The target is an SLH domain-containing protein from Bartonella, possibly just one domain of it. Its binding site is mostly loops, with a few helical residues, and mixes aromatic and charged side chains.

Target sequence: MATWEKNGVTDFTEIGKALLECGMPTPYDVDPESRKLSYNAIATIEACMVQAGFRDKVGGGTWCENHKAEDLLICRPGAVVPQRSVKKRLNSPFCKKYKNSRKCQP

Starting minibinder, 73 residues: LLDLLKEIFRAMSSGSFSKRYYKRQLEEFIKETKNGRQAEAADQALDILDDADDPPTEEQIEDILRFYRRAAS

Modelled complex:
Amino acid sequence: MATWEKNGVTDFTEIGKALLECGMPTPYDVDPESRKLSYNAIATIEACMVQAGFRDKVGGGTWCENHKAEDLLICRPGAVVPQRSVKKRLNSPFCKKYKNSRKCQP
Amino acid sequence: LLDLLKEIFRAMSSGSFSKRYYKRQLEEFIKETKNGRQAEAADQALDILDDADDPPTEEQIEDILRFYRRAAS
Repeated sequence: MATWEKNGVTDFTEIGKALLECGMPTPYDVDPESRKLSYNAIATIEACMVQAGFRDKVGGGTWCENHKAEDLLICRPGAVVPQRSVKKRLNSPFCKKYKNSRKCQP
Repeated sequence: LLDLLKEIFRAMSSGSFSKRYYKRQLEEFIKETKNGRQAEAADQALDILDDADDPPTEEQIEDILRFYRRAAS
């Protein structure tokens, strides 16, 4: 979460909501559920975050640029990047466990 | 951050815990720290406290400490 920003602001609540809406099972990359993500899932989440207006502050190329040899489906020309989904966030494993989190409010 | 988490644990053991007070302390820590990993650990502590009982259970506190140890490397 700490490497993301939108409009020059790193707001952990908004970043966490966006990550969950883009398909992260939890907003924290150290959690076991998040570590099980496939390379295609990681690239999809990153693309969804960028489409939503978030920017990675570190800069180091996209997942697609750094993993060209994997020939990921989301990295192919014409691949459809999913939109953010509130339903996906509210039904995430994180929000099922932490129902009262600021990231799990409608 | 570790000192703040230890203080939270001690307050819960003594029955003088204020969920609102410690959430505010964690929020202040996030604003002031330059360590992104510690900021993220403090943010996870807020998520646990938001969902926790008042006072939080011992298991809920151990989850916070376990995450911090992993993030601190």

All structures here are computed, and each change in binding is a prediction drawn from the modelled interface, not a measurement.

The binder starts with its third helix across the site. Its Ala39 lies against target Phe12, while its Asp43 and Asp47 hydrogen-bond to target Tyr28 and form salt bridges with target Lys103. Each mutant is made from the incumbent, the best design so far, and its edits are kept only if it takes over.

What happens with Glu40Phe in helix 3 and Phe67Leu in helix 4? Predicted binding is reduced. Binder Glu40 lies against target Met1 and Tyr28 and hydrogen-bonds to the Met1 backbone, which a phenyl ring cannot do. The mutant cannot be placed reliably on the target, however, so the cause is uncertain.

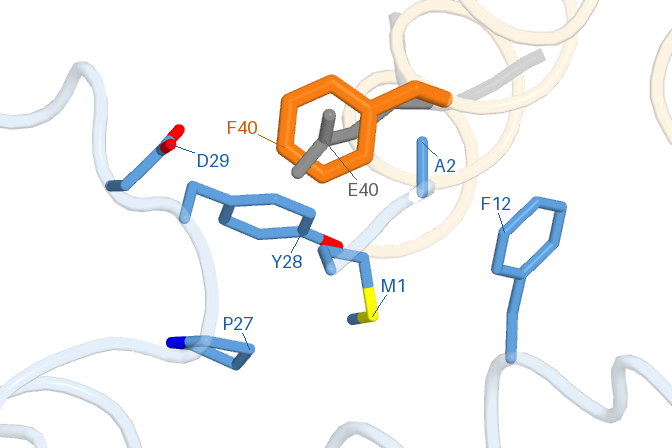
Glu40Phe is shown with the old side chain gray, the new one orange and target residues, including Met1, Tyr28 and Asp29, blue. Here and below, any dashes link polar atoms that lie close in one sampled model; the description keeps to bonds found in a majority of the models.

How do Leu46Glu and Asp47His in helix 3 fare with Asp63Thr in helix 4? This mutant is expected to be a weaker binder, and its position is unresolved. Histidine lacks the negative charge that binder Asp47 offers target Lys103, one plausible cost among these edits.

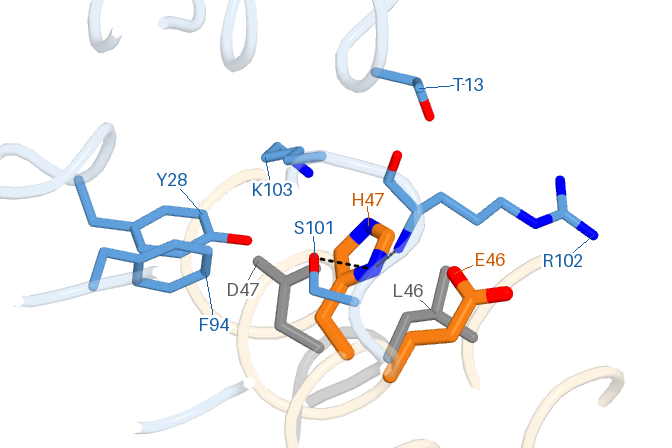
Asp47His and Leu46Glu appear with target Tyr28, Ser101, Arg102 and Lys103.

What about Glu27Asp in helix 2, together with Ala39Gly and Phe67Leu? Predicted binding is essentially unchanged, and the starting design stays. Binder Asp27 gains a salt bridge to target Arg102, but binder Asp43 and Asp50 lose theirs, and the glycine only grazes target Phe12. Gains and losses may cancel.

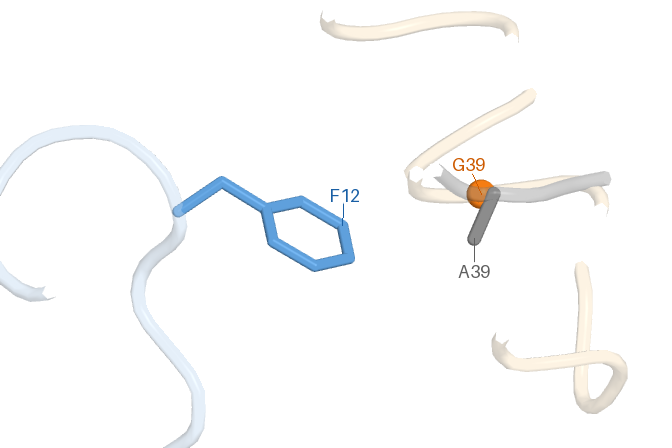
Ala39Gly is shown beside target Phe12.

What do Gly36Tyr and Asp51Asn, at opposite ends of helix 3, do? Predicted binding is improved, and this mutant becomes the incumbent. Where glycine hardly reaches target Ala2, tyrosine rests against target Thr3, Thr10, Phe12 and Lys57 and hydrogen-bonds to the Trp4 backbone. The asparagine keeps the hydrogen bonds to the backbone of target Lys99 and Asn100. The surface newly covered by tyrosine seems the likelier cause, though neither edit is tested alone.

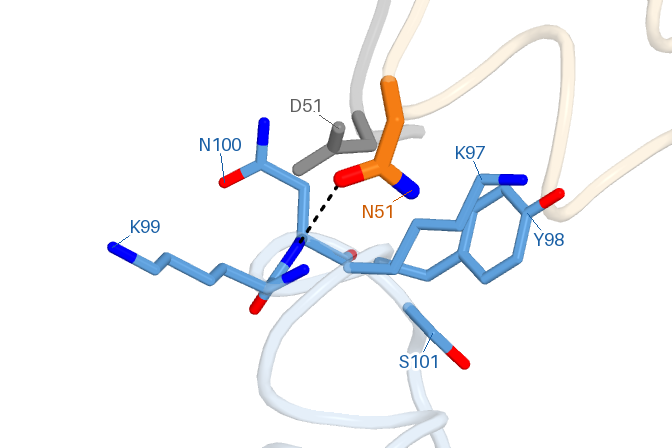
Asp51Asn is shown with target Tyr98, Lys99 and Asn100.

Suppose helix 3 takes Glu40Tyr, Asp50His and Asn51Leu? Predicted binding is weaker, with no dependable model of the complex. Leucine cannot supply the side-chain hydrogen bonds of binder Asn51, and a ring at binder position 40 may fit poorly.

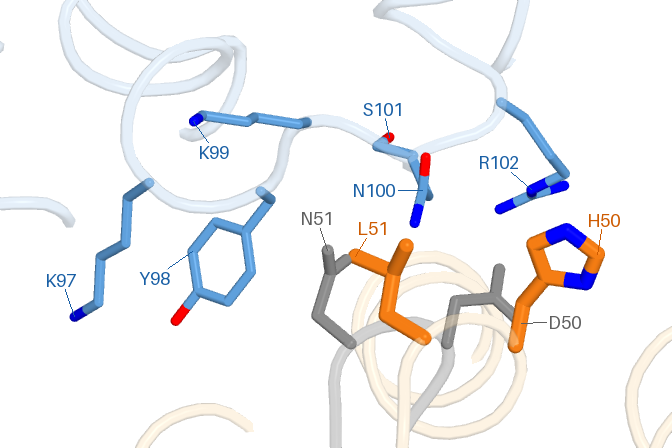
Asn51Leu and Asp50His appear with target Tyr98, Lys99, Asn100 and Arg102.

How does Asp50Pro combine with Asp63Glu and Arg66Asn in helix 4? Predicted binding is reduced. Binder Glu63 keeps the salt bridge to target Lys97 and adds a hydrogen bond to target Tyr98, while Arg66Asn removes a positive charge near that lysine. Yet binder Asn51 loses its hold on target Tyr98 and Lys99, perhaps because the neighbouring proline distorts helix 3.

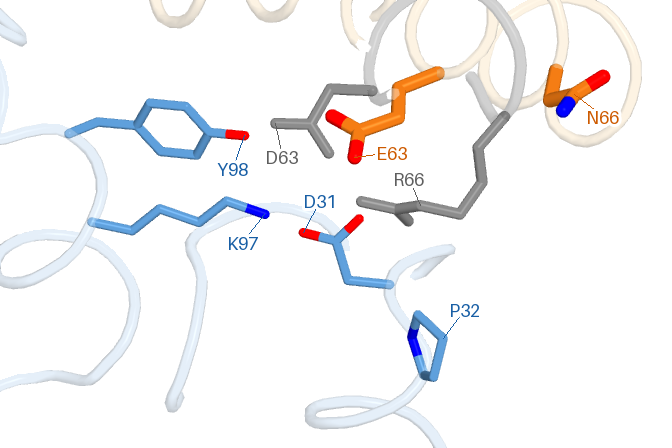
Asp63Glu and Arg66Asn are drawn with target Lys97 and Tyr98.

What if Glu27Asp is paired with Ser73Gln at the binder's tail? The mutant is expected to be a stronger binder, and both edits are kept. The shorter acid forms a salt bridge with target Arg102, where glutamate has no lasting contact. The tail makes no steady contact before or after, so the bridge is the more plausible explanation.

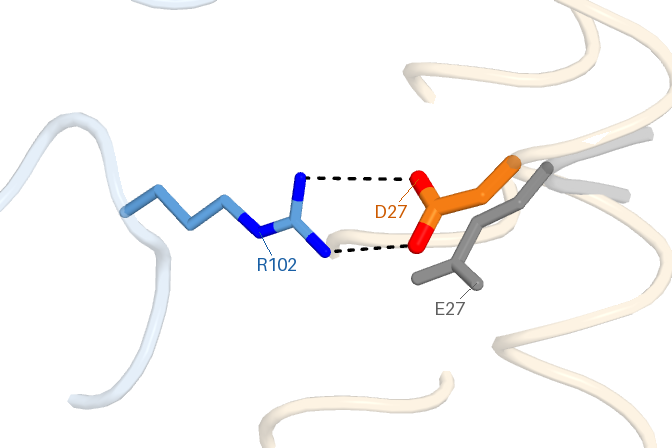
Glu27Asp is shown beside target Arg102.

Where do Tyr36Ile and Asn51Asp lead? Predicted binding is weaker. Isoleucine rests only on target Ala2, giving up tyrosine's broad packing and its bond to target Trp4. Binder residue 51 also loses its hydrogen bonds to the target backbone, so either end of the helix could be responsible.

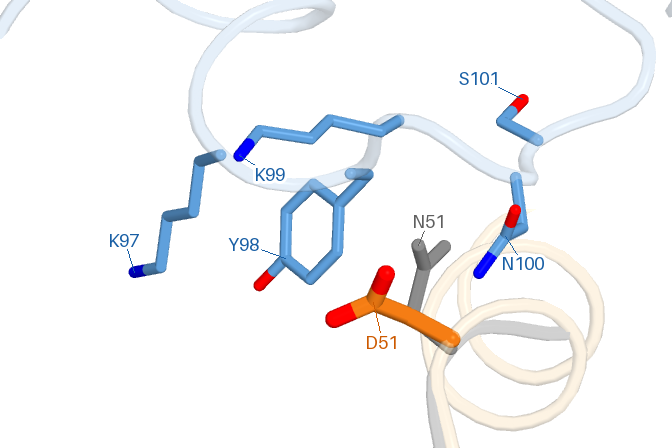
Asn51Asp appears with target Tyr98, Lys99 and Asn100.

And Tyr36Val with Ala39Met? Predicted binding is greatly reduced, and no trustworthy arrangement emerges. Valine probably cannot span the patch tyrosine covers, while methionine may crowd target Phe12, which the small alanine already touches.

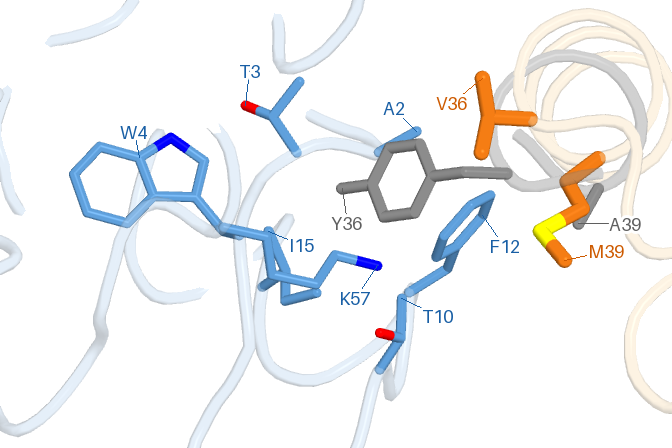
Tyr36Val and Ala39Met are shown with target Thr3, Trp4, Thr10 and Phe12.

What follows from Tyr36Asn and Leu46Val? A much weaker binder is expected. Although asparagine can hydrogen-bond, it misses target Trp4 and settles against Ala2. Binder Leu46 has only a glancing contact with target Arg102 to lose, which points toward the missing tyrosine.

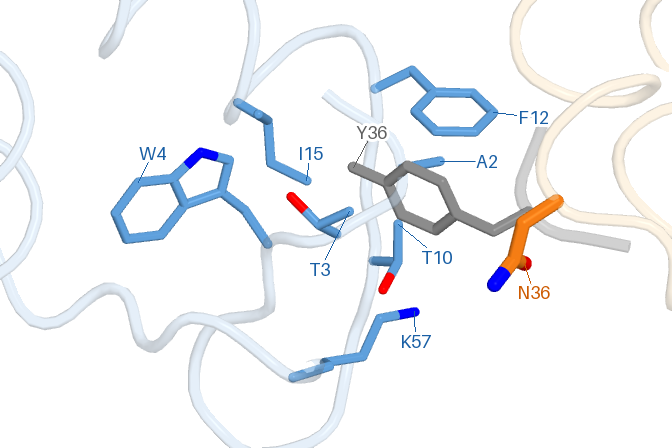
Tyr36Asn is drawn with target Ala2, Trp4, Thr10 and Phe12.

How do two aromatic edits, Ala39Tyr and Asp63Trp, fare? Predicted binding is far weaker, and the mutant's placement is uncertain. Tryptophan cannot keep the salt bridge from binder Asp63 to target Lys97, and tyrosine may be too bulky beside target Phe12.

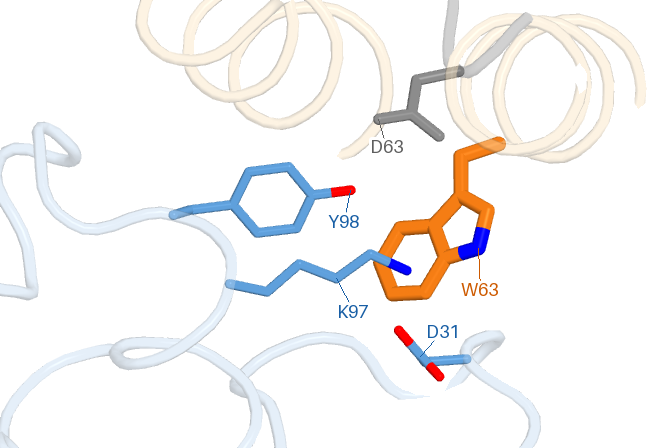
Asp63Trp appears with target Asp31, Lys97 and Tyr98.

What comes of Asp47Trp and Asp50Thr, with Arg70Glu in helix 4? Predicted binding is sharply reduced. Without a reliable complex, only the old contacts offer clues. Tryptophan removes an acid that engages target Tyr28, Ser101 and Lys103, and Arg70Glu reverses the charge paired with target Asp31.

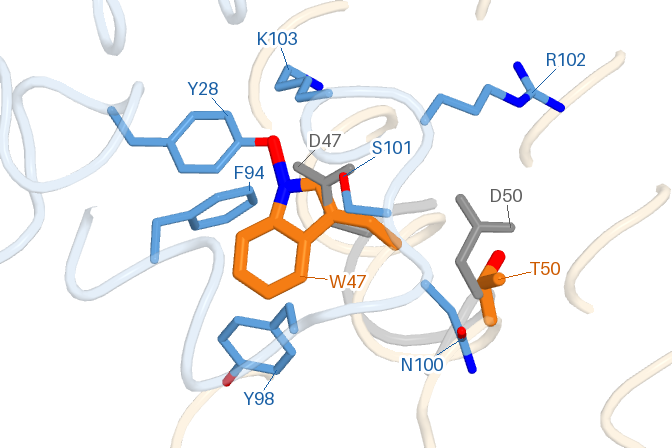
Asp47Trp and Asp50Thr are shown with target Tyr28, Asn100, Ser101 and Lys103.

What happens when Lys31Arg in helix 2 joins Glu40Met and Phe67Leu? Predicted binding is greatly improved, and all three enter the incumbent. Of the edited residues, only methionine steadily touches the target, lying against Phe12 and Tyr28 as glutamate does. Nearby, binder Arg37 gains a salt bridge to target Asp29, and the backbones of binder Asp43 and Gln44 gain hydrogen bonds to target Tyr28, though binder Tyr36 leaves target Lys57. A flexible, uncharged chain plausibly suits this aromatic patch beside an acid, but the other edits may contribute.

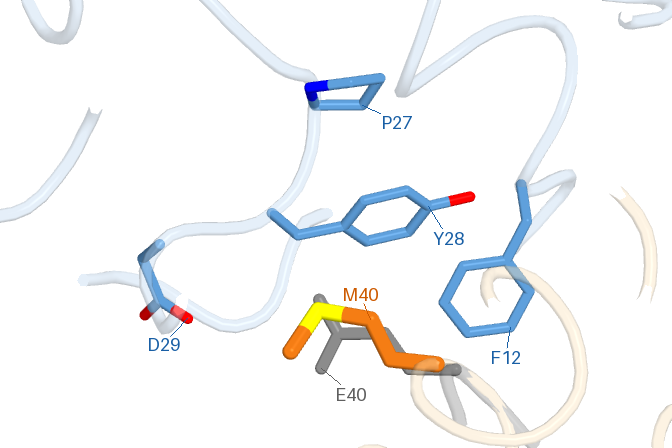
Glu40Met is drawn with target Phe12, Pro27, Tyr28 and Asp29.

How about Tyr36Arg with Asp43Glu, in the middle of helix 3? This is expected to be a far weaker binder. Arginine hydrogen-bonds to target Ala2, Trp4 and Thr10, but abandons Phe12 and brings a positive charge near Lys57. The glutamate keeps the bridge to target Lys103, while binder Arg37 loses its own to target Asp29. New hydrogen bonds apparently do not make up the difference.

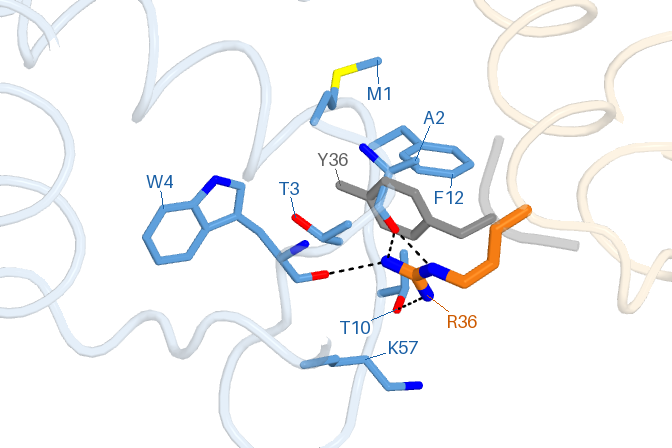
Tyr36Arg appears with target Ala2, Trp4, Thr10, Phe12 and Lys57.

What if Tyr36Gly and Asn51Asp restore two starting residues? Predicted binding is much weaker. The aspartate retains the bonds to the backbone of target Lys99 and Asn100, whereas glycine forfeits the ring's contacts and binder Met40 slips off target Phe12. This again implicates the loss of tyrosine.

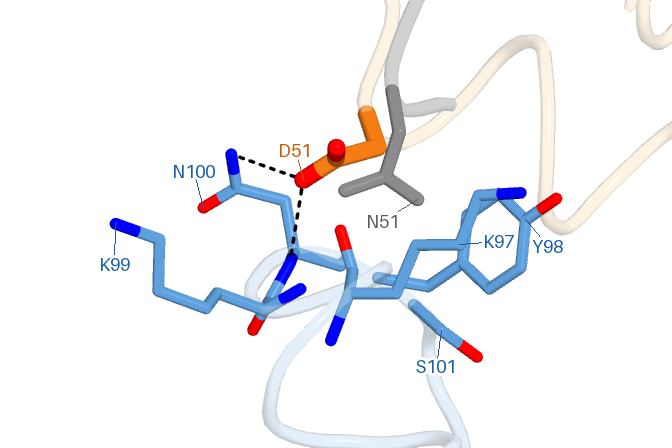
Asn51Asp is shown among target Tyr98, Lys99, Asn100 and Ser101.

What is the effect of Asp27Glu and Tyr36Phe? Predicted binding is reduced. Phenylalanine preserves the packing on target Thr3, Thr10 and Phe12 but lacks the hydroxyl to bond with Trp4, and glutamate loses the bridge to target Arg102. Either loss could matter, and the milder drop than with glycine suggests that the ring itself is useful.

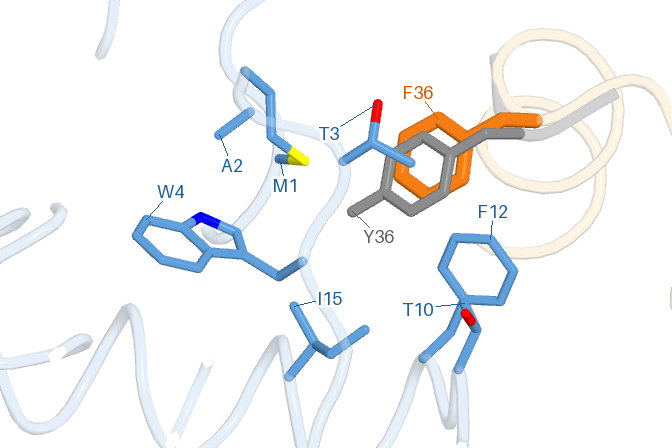
Tyr36Phe is drawn with target Thr3, Trp4, Thr10 and Phe12.

How do Leu46Val and Arg70Glu fare together? Predicted binding is weaker. Valine skims target Arg102 much as leucine does, but glutamate gives up arginine's packing on target Val30 and its salt bridge with target Asp31. The charge reversal is the likelier cause.

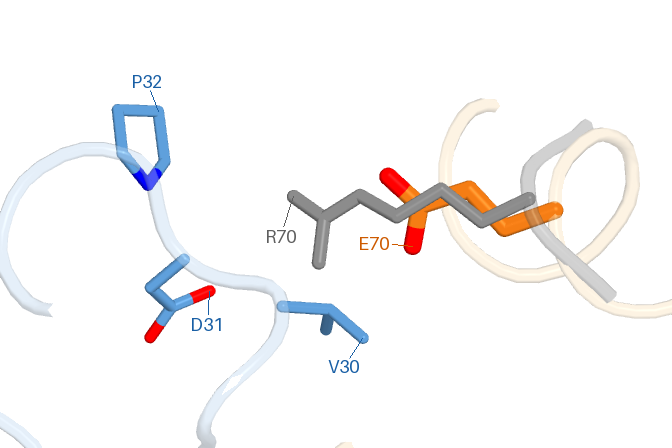
Arg70Glu appears with target Val30, Asp31 and Pro32.

The best design overall carries Glu27Asp, Lys31Arg, Gly36Tyr, Glu40Met, Asp51Asn, Phe67Leu and Ser73Gln. Its interface is confidently modelled, and its predicted binding is far stronger than that of the starting design.

Final sequence: LLDLLKEIFRAMSSGSFSKRYYKRQLDEFIRETKNYRQAMAADQALDILDNADDPPTEEQIEDILRLYRRAAQ

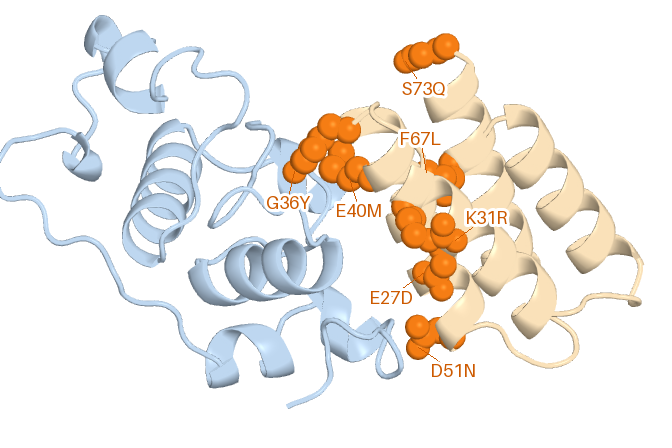
The final complex shows the target in pale blue and the binder in pale orange, with side chains that differ from the start as orange spheres.

The predictions favor a binder whose third helix carries the interface, though the edits come in groups and individual roles remain inferences. Around target Phe12, they favor tyrosine at binder position 36 for packing and a bond to the target backbone, a small alanine at 39 and a flexible, nonpolar methionine at 40. Further along, they favor keeping binder Asp43 and Asp47 against target Tyr28 and Lys103, with a hydrogen-bonding residue such as asparagine at binder position 51.

At the edges they favor complementary charges: binder Asp27 for target Arg102, binder Arg37 for target Asp29, binder Glu59 and Asp63 for target Lys97, and binder Arg70 for target Asp31. They disfavor binders that replace Tyr36, put bulky residues at 39 or 47, place aromatic rings at 40, introduce proline at 50 or reverse the charge at 70.